Researcher: The target is phospholipase A2 from Bifurcata: MKIHWGLMVLLIYGVLKADGSLLEFGHMIRKLTGKTAFPYYTSYGCYCGLGGKGQPRDATDSCCFAHDCCYGKLKDCHTKTERYNYTIEGGNVTCGNGSQCETQICECDKTAAVCFRDNLDSYNKKYIFYPDTHCTEKTMPC

The starting nanobody, numbered sequentially along its chain, is: QVQLVESGGGLVQAEGSLRLSCLVSGDISSLFLMGWYRQAPGKQREFVARIFFNDITHYADSVRGRFTISKDNSKKTLYLQMGSLQPEDTAVYYCRLLYNSDYWGQGTQVTVSS

Folding the sequences together gives this model.
């Protein structure tokens, strides 16, 4: 994939159309990492953002792979649209009361946001807006 | 089910060494991101070291230069070689695996006497 203004607009539009739990996840990311989800984590590597194939490029991308796998285990939940309650105190995320789906989605998101924070040392800007055509390895199983 | 079992803890005098092991059992296809965490009495659990599938490592500042993390994929085992141990290293040490889920062991006690 080549980076064009048109592709940037589509990625922004996709993020802005996201609803429910993706808003909570985005806020969690910002609070834990100091980076906004867009553009820093919505188009990173092979697994952060829409879609996913190949092998993760680095540790940050690996956090996204694990998050995709976590959501994949929640087949009876609406993982992108269900809202959940959570609190953040001193960099610690606590998932609040809710349905089984809401709690499980929150735990997936918490794990990923903490993972992003834990791996900021190896975060590499070259993977922002990474073309999916470079993700050519055999897709890793969950 | 995936289980992580730590071993190798014990009592050691200051400046001594210990080697911790963490055996991963169960149906898991990758030791993608593994690490050691520790919790001292009255303190929050803290990061010690991590190692990725491609052997890139990261260490907490308090242990850099004294501890070495490694793994053996064929044995499904994570290691922590701890050297120049000090009383402040006393804690329960926990193994963690992050791949398709976030797995934790039950911990092993390390006690460093003066």
């Amino acid at each position: 994939m080549k980076i064009h203004w048109g592709l940037m607009v589509l990625l922004i539009y996709g993020v802005l159309k996201a609803d429910g739990s993706l808003l909570e996840f985005g806020h969690m990311i910002r609070k834990l990492t100091g980076k906004t989800a867009f553009p820093y984590y919505t188009s990173y590597g092979c697994y952060c953002g829409l879609g996913g194939k190949g092998q993760p490029r680095d540790a940050t991308d690996s956090c996204c792979f694990a998050h995709d796998c976590c959501y994949g285990k929640l087949k009876d939940c609406h993982t992108k649209t269900e809202r959940y309650n959570y609190t953040i105190e001193g960099g610690n995320v606590t998932c609040g009361n809710g349905s089984q789906c809401e709690t499980q989605i929150c735990e997936c998101d918490k794990t990923a946001a903490v993972c992003f924070r834990d791996n900021l040392d190896s975060y590499n800007k070259k993977y922002i807006f990474y073309p999916d055509t470079h993700c050519t390895e055999k897709t890793m199983p969950c | 089910q995936v289980q992580l079992v730590e071993s190798g803890g014990g009592l050691v005098q200051a400046e001594g060494s210990l080697r911790l092991s963490c055996l991963v059992s169960g149906d898991i296809s990758s030791l993608f991101l593994m690490g050691w965490y520790r919790q001292a009495p009255g303190k929050q659990r803290e990061f010690v070291a991590r190692i990725f599938f491609n052997d890139i490592t990261h260490y907490a500042d308090s242990v850099r230069g004294r501890f070495t993390i490694s793994k053996d994929n064929s044995k499904k085992t994570l290691y922590l070689q701890m050297g120049s141990l000090q009383p402040e290293d006393t804690a329960v040490y926990y193994c963690r695996l992050l791949y398709n889920s976030d797995y934790w062991g039950q911990g092993t006690q390390v006690t460093v006497s003066s």

Modeller: All structures and binding effects here are computed predictions rather than measurements.

Researcher: The first step combines R96I and L98I in the binder's CDR3. R96 forms a salt bridge with target D118, and L98 rests against target C115. What happens?

Modeller: The variant is predicted to bind much worse, with no reliable placement on the target. Lost charge or altered branching could be responsible; the pair doesn't separate them.

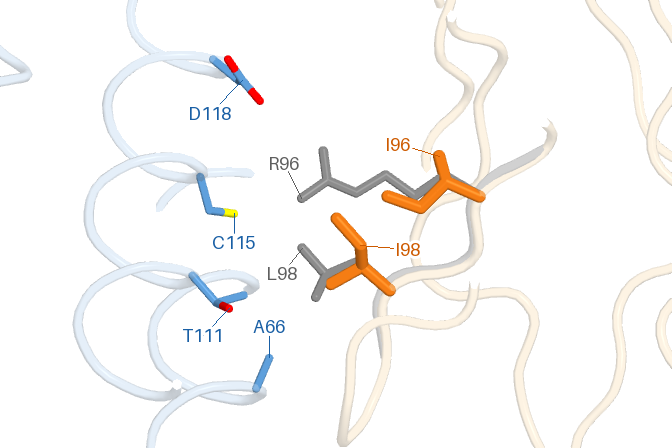
R96I and L98I overlaid on the earlier pose, with old side chains gray, new ones orange, and target A66, T111, C115 and D118 blue. Dashes in these pictures mark polar contacts in a single prediction; a bond that most other predictions lack is treated as absent in the text.

Researcher: What about F32L with R96P? F32, in CDR1, touches target P56, S62 and M140, while R96 pairs with D118.

Modeller: Predicted binding is worse, and the pose is uncertain. Proline may distort the base of CDR3, though leucine could also contribute.

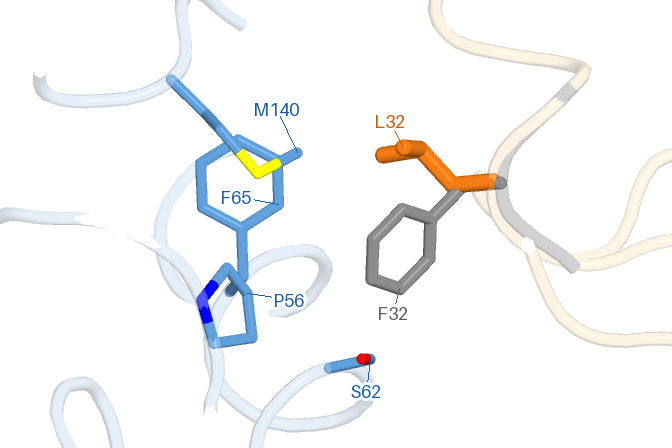
F32L overlaid on the earlier pose near target P56, S62, F65 and M140.

Researcher: And F32M, replacing the ring beside target P56, S62 and M140?

Modeller: That is predicted to bind much better and becomes the parent sequence. M32 keeps those contacts and adds target F65, while binder F52 gains R57 and L98 gains A66. A flexible, nonpolar chain probably fits here more easily than a rigid ring.

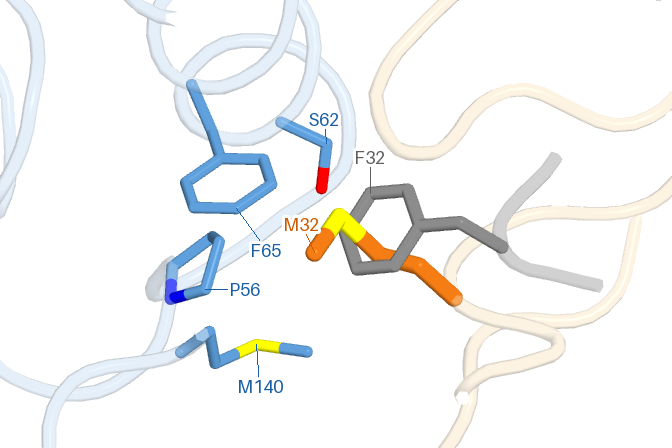
F32M beside target P56, S62, F65 and M140.

Researcher: Next come R96Y and L98F. R96 pairs with target D118, and L98 now meets target S62, C63, A66 and C115.

Modeller: Much worse binding is predicted, without a dependable pose. The added rings may crowd the target's helices, but neither mutation can be blamed individually.

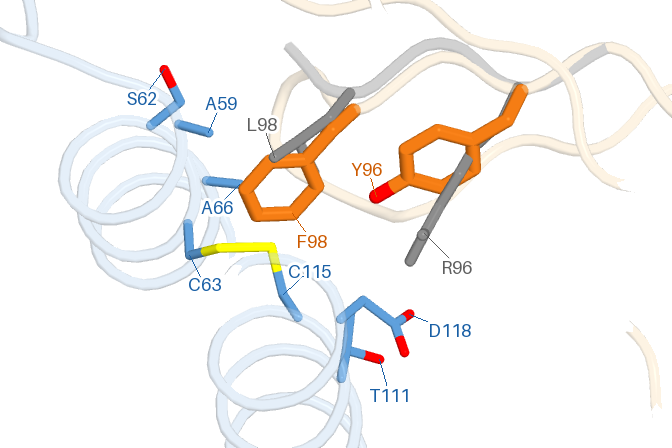
R96Y and L98F overlaid on the earlier pose near target S62, A66, C115 and D118.

Researcher: How about H58T with L98N? H58, in CDR2, hydrogen-bonds to target D121, and L98 lies against the helices around target A66.

Modeller: This pair is also predicted to bind much worse, and its position is unresolved. Asparagine may suit that largely nonpolar patch poorly, and threonine may fall short of D121.

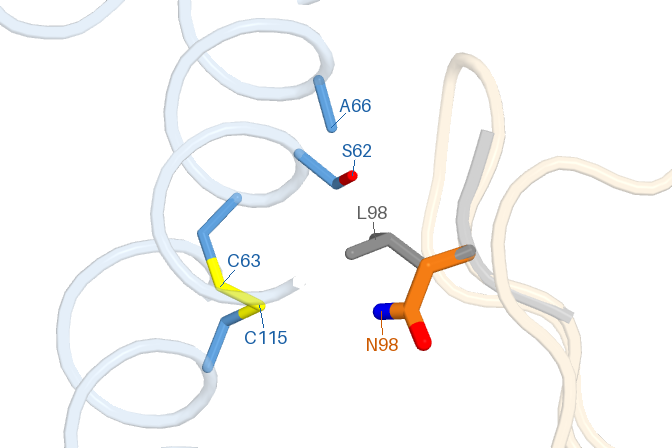
L98N overlaid on the earlier pose near target S62, C63, A66 and C115.

Researcher: F52Y adds a hydroxyl to the CDR2 ring lying along target P56, R57 and D58. How does it fare?

Modeller: It is predicted to bind much worse, with no trustworthy pose. Perhaps the hydroxyl lacks room or a hydrogen-bond partner.

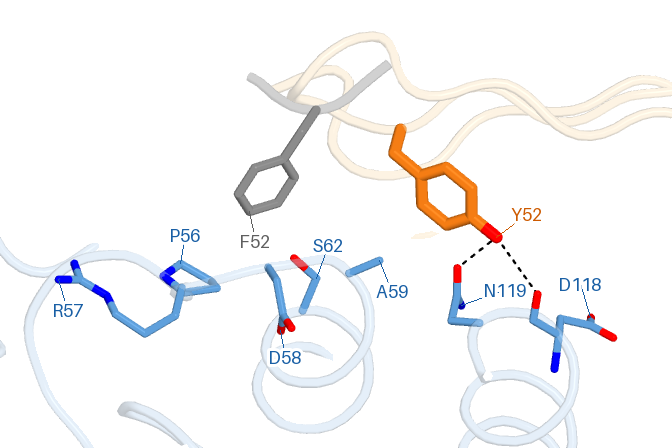
F52Y near target P56, R57, D58 and A59.

Researcher: What does M32Q do, where methionine touches target P56, S62, F65 and M140?

Modeller: The prediction is worse binding. Q32 keeps P56 and M140 and hydrogen-bonds to S62, but loses F65; binder H58 also loses its bond to D121. The new bond probably doesn't repay the cost of shielding an amide from water.

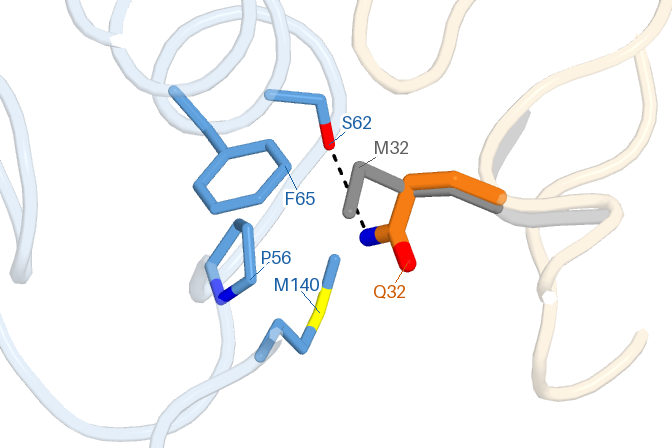
M32Q beside target P56, S62, F65 and M140.

Researcher: Now S29Y with D102E. S29, in CDR1, only grazes target P141, and D102, in CDR3, touches target T111.

Modeller: Together they are predicted to bind better, and both enter the parent sequence. Y29 lies against P141, E102 keeps T111, and binder H58 gains S122. Tyrosine against proline is a plausible gain, though neither mutation is isolated. The binder gives up H58's bond to D121, L98's contact with C63 and R96's salt bridge to D118, so that bridge appears dispensable.

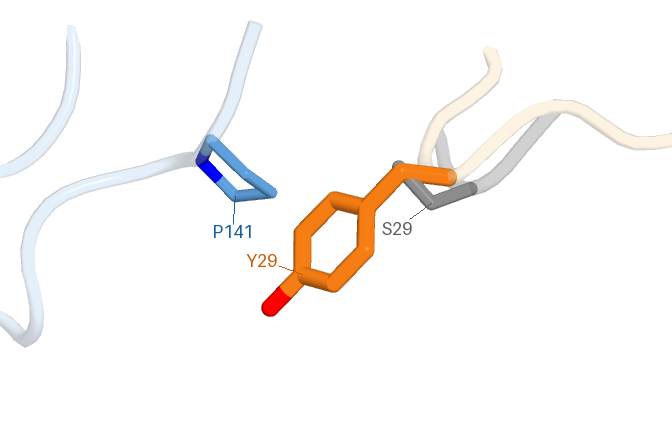
S29Y beside target P141.

Researcher: What about L98N alone? The leucine currently touches target S62 and A66.

Modeller: It is predicted to bind much worse. The pose shifts, leaving N98 just brushing target T111. Binder R50 loses its packing against N119, H58 against S122, and N100 against C142. Leucine's nonpolar side chain likely helps seat the whole nanobody.

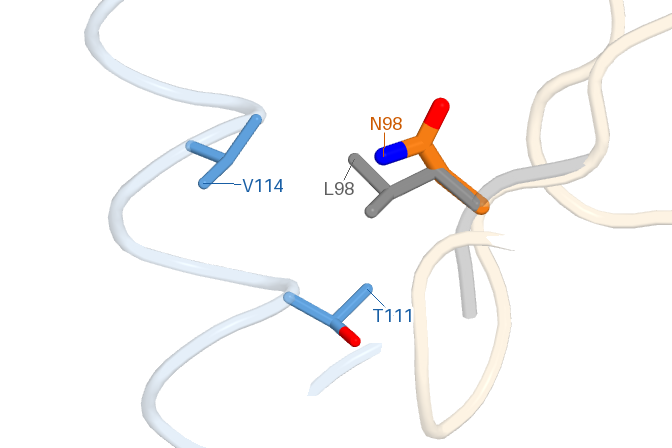
L98N near target T111 and V114, with the old binder overlaid on the new pose.

Researcher: S30R lengthens a CDR1 residue that makes only slight contact with target M140. What follows?

Modeller: Better binding is predicted, so R30 joins the parent sequence. It hydrogen-bonds to target Q55 and lies against M140, although binder M32 loses S62 and F65. Arginine probably offers both a long stem for packing and a polar tip that reaches Q55.

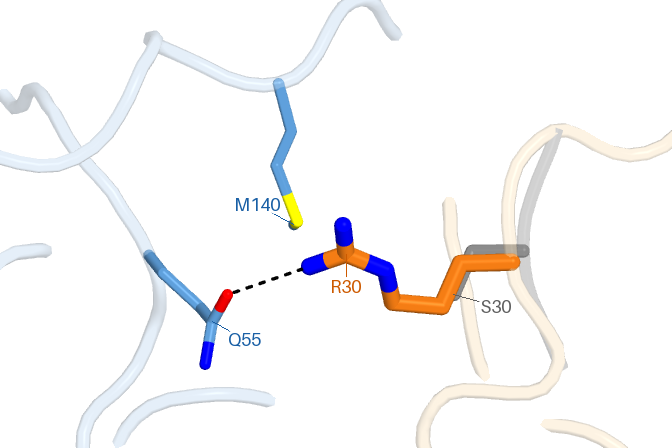
S30R beside target Q55 and M140.

Researcher: And Y29A with H58L? Y29 covers target M140 and P141, while H58 touches target S122.

Modeller: That variant is predicted to bind much worse and adopts a different pose. A29 merely skims target K73, and L58 skims N119 and D121. Losing the tyrosine's surface or putting leucine beside polar residues could each matter.

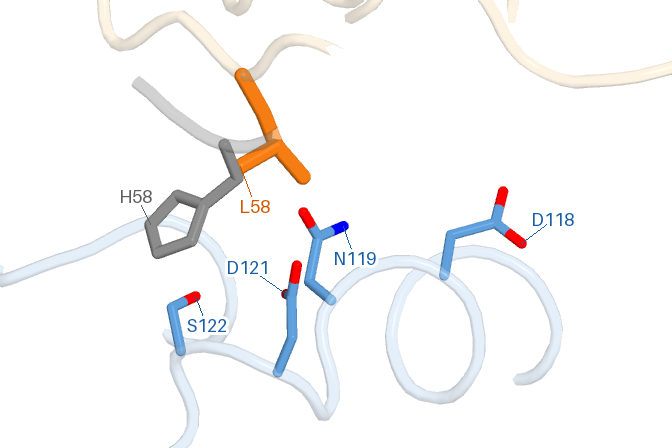
H58L near target D118, N119, D121 and S122.

Researcher: Then Y29N with Y99T. Y29 meets target M140 and P141; Y99, in CDR3, touches target F65 and M140 and hydrogen-bonds to the P141 backbone.

Modeller: Predicted binding is much worse, and no convincing pose emerges. The smaller side chains probably cover the target's C-terminal loop poorly, though their separate effects are unknown.

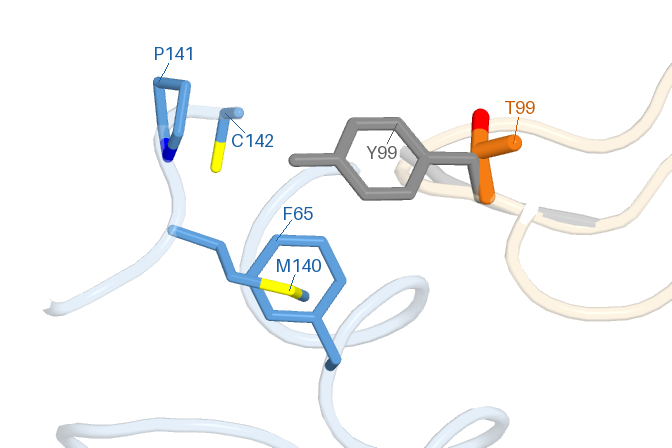
Y99T overlaid on the earlier pose near target F65, M140, P141 and C142.

Researcher: How about M32Q with S101G? M32 touches target P56 and M140, and S101, in CDR3, lightly brushes target A66 and K73.

Modeller: They are predicted to bind worse. Q32 bonds to S62 and keeps M140 but loses P56, while G101 only grazes A66. Glutamine's earlier result makes it a suspect, without clearing glycine.

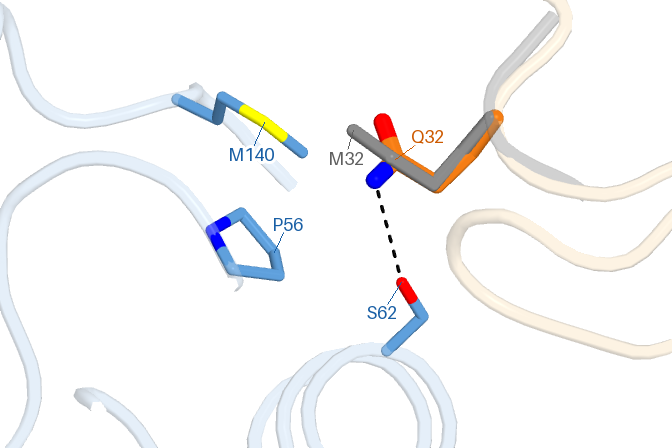
M32Q near target P56, S62 and M140.

Researcher: F53Q replaces the CDR2 ring resting on target Q55. What is the effect?

Modeller: Predicted binding is about the same, and the parent sequence keeps F53. Q53 makes only glancing contact with target Q55, P56 and M140, while binder M32 trades P56 and M140 for S62 and F65. The ring may contribute little, or that exchange may compensate.

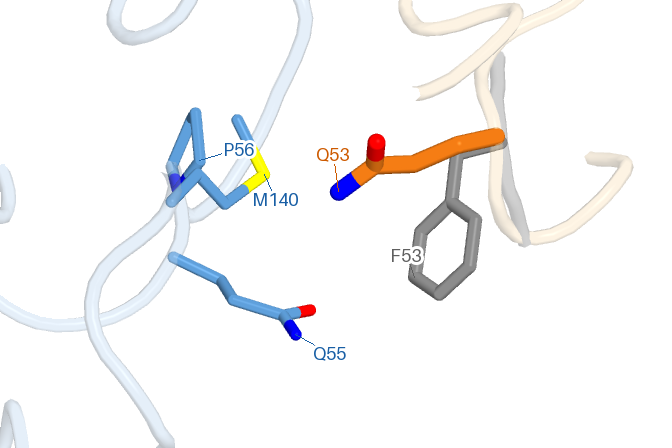
F53Q near target Q55, P56 and M140.

Researcher: What about M32Q by itself in this parent sequence, where M32 meets target P56 and M140?

Modeller: It is again predicted to bind worse. Q32 bonds to S62 and retains M140, but P56 is lost, as is binder R30's contact with M140. This supports a preference for nonpolar packing here.

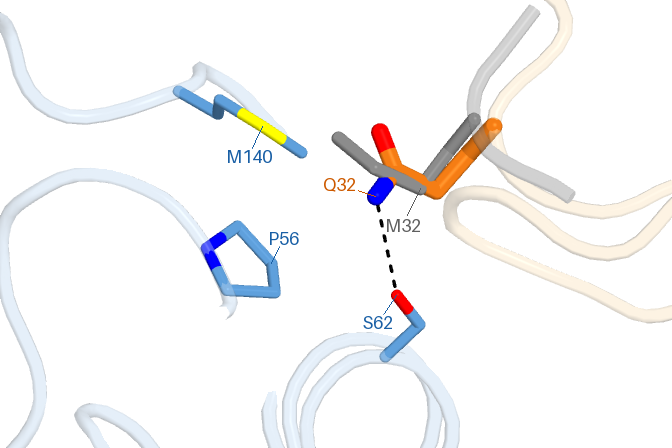
M32Q beside target P56, S62 and M140.

Researcher: Y99F removes the hydroxyl from the residue that touches target F65 and M140 and bonds to the P141 backbone. What happens?

Modeller: It is predicted to bind much worse, and cannot be placed reliably. Since the ring remains, the hydroxyl probably supplies an important anchor to that backbone.

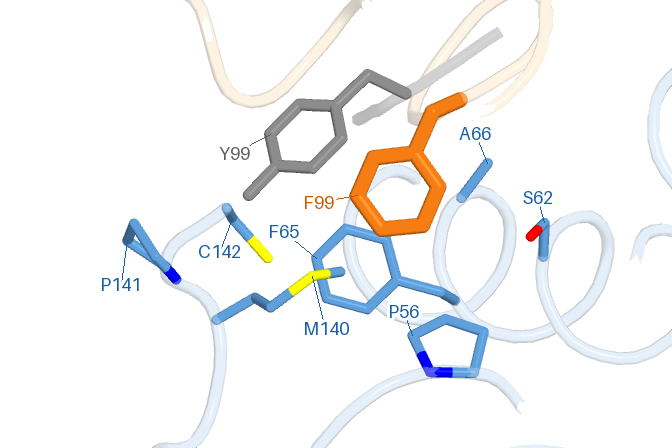
Y99F overlaid on the earlier pose near target F65, M140, P141 and C142.

Researcher: And S101M, where serine just grazes target A66 and K73?

Modeller: Predicted binding is essentially unchanged, so S101 stays. Methionine makes the same faint contacts, and binder E102 loses T111. The extra length apparently finds little to grip.

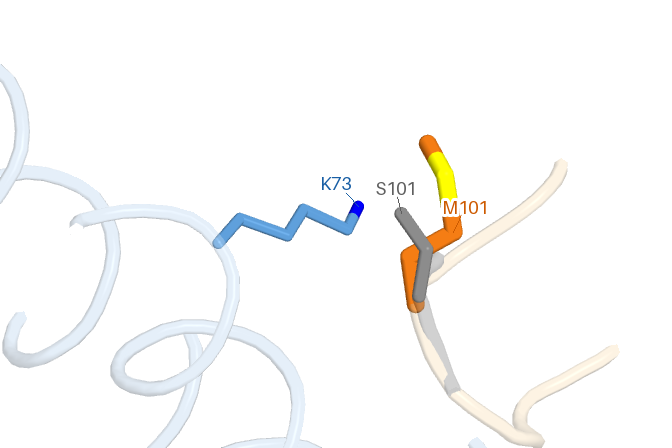
S101M near target K73.

Researcher: Which design comes out best overall?

Modeller: The one carrying S29Y, S30R, F32M and D102E, which has a confidently modelled interface and is predicted to bind much better than the start: QVQLVESGGGLVQAEGSLRLSCLVSGDIYRLMLMGWYRQAPGKQREFVARIFFNDITHYADSVRGRFTISKDNSKKTLYLQMGSLQPEDTAVYYCRLLYNSEYWGQGTQVTVSS

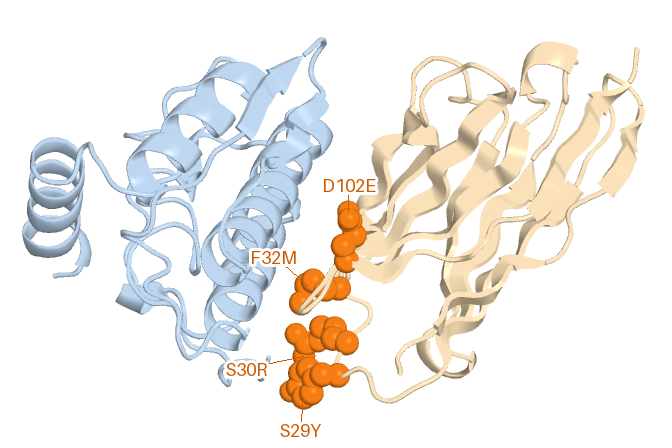
The final complex, with the target pale blue, the binder pale orange and the mutated side chains as orange spheres.

Researcher: What does this target want from a binder?

Modeller: The predictions favor nonpolar packing secured by well-placed hydrogen bonds. The clearest preferences on the binder are leucine at 98 against the helix bearing target S62 and A66, tyrosine at 99 bonding to the P141 backbone, phenylalanine at 52 along R57 to A59, and methionine at 32 near P56 and M140. Arginine at 30 usefully reaches target Q55 and M140, while Y29 and E102 are supported only as a pair.

Binder R50 also engages target D118, N119 and D121, and binder N100 meets C69 and C142, but neither is varied. Binder positions 53 and 101 look more tolerant.

The predictions argue against amides at binder positions 32 and 98, adding a hydroxyl at 52 or removing it at 99. Replacing binder R96 or H58 also warrants caution, although that evidence comes only from paired mutations.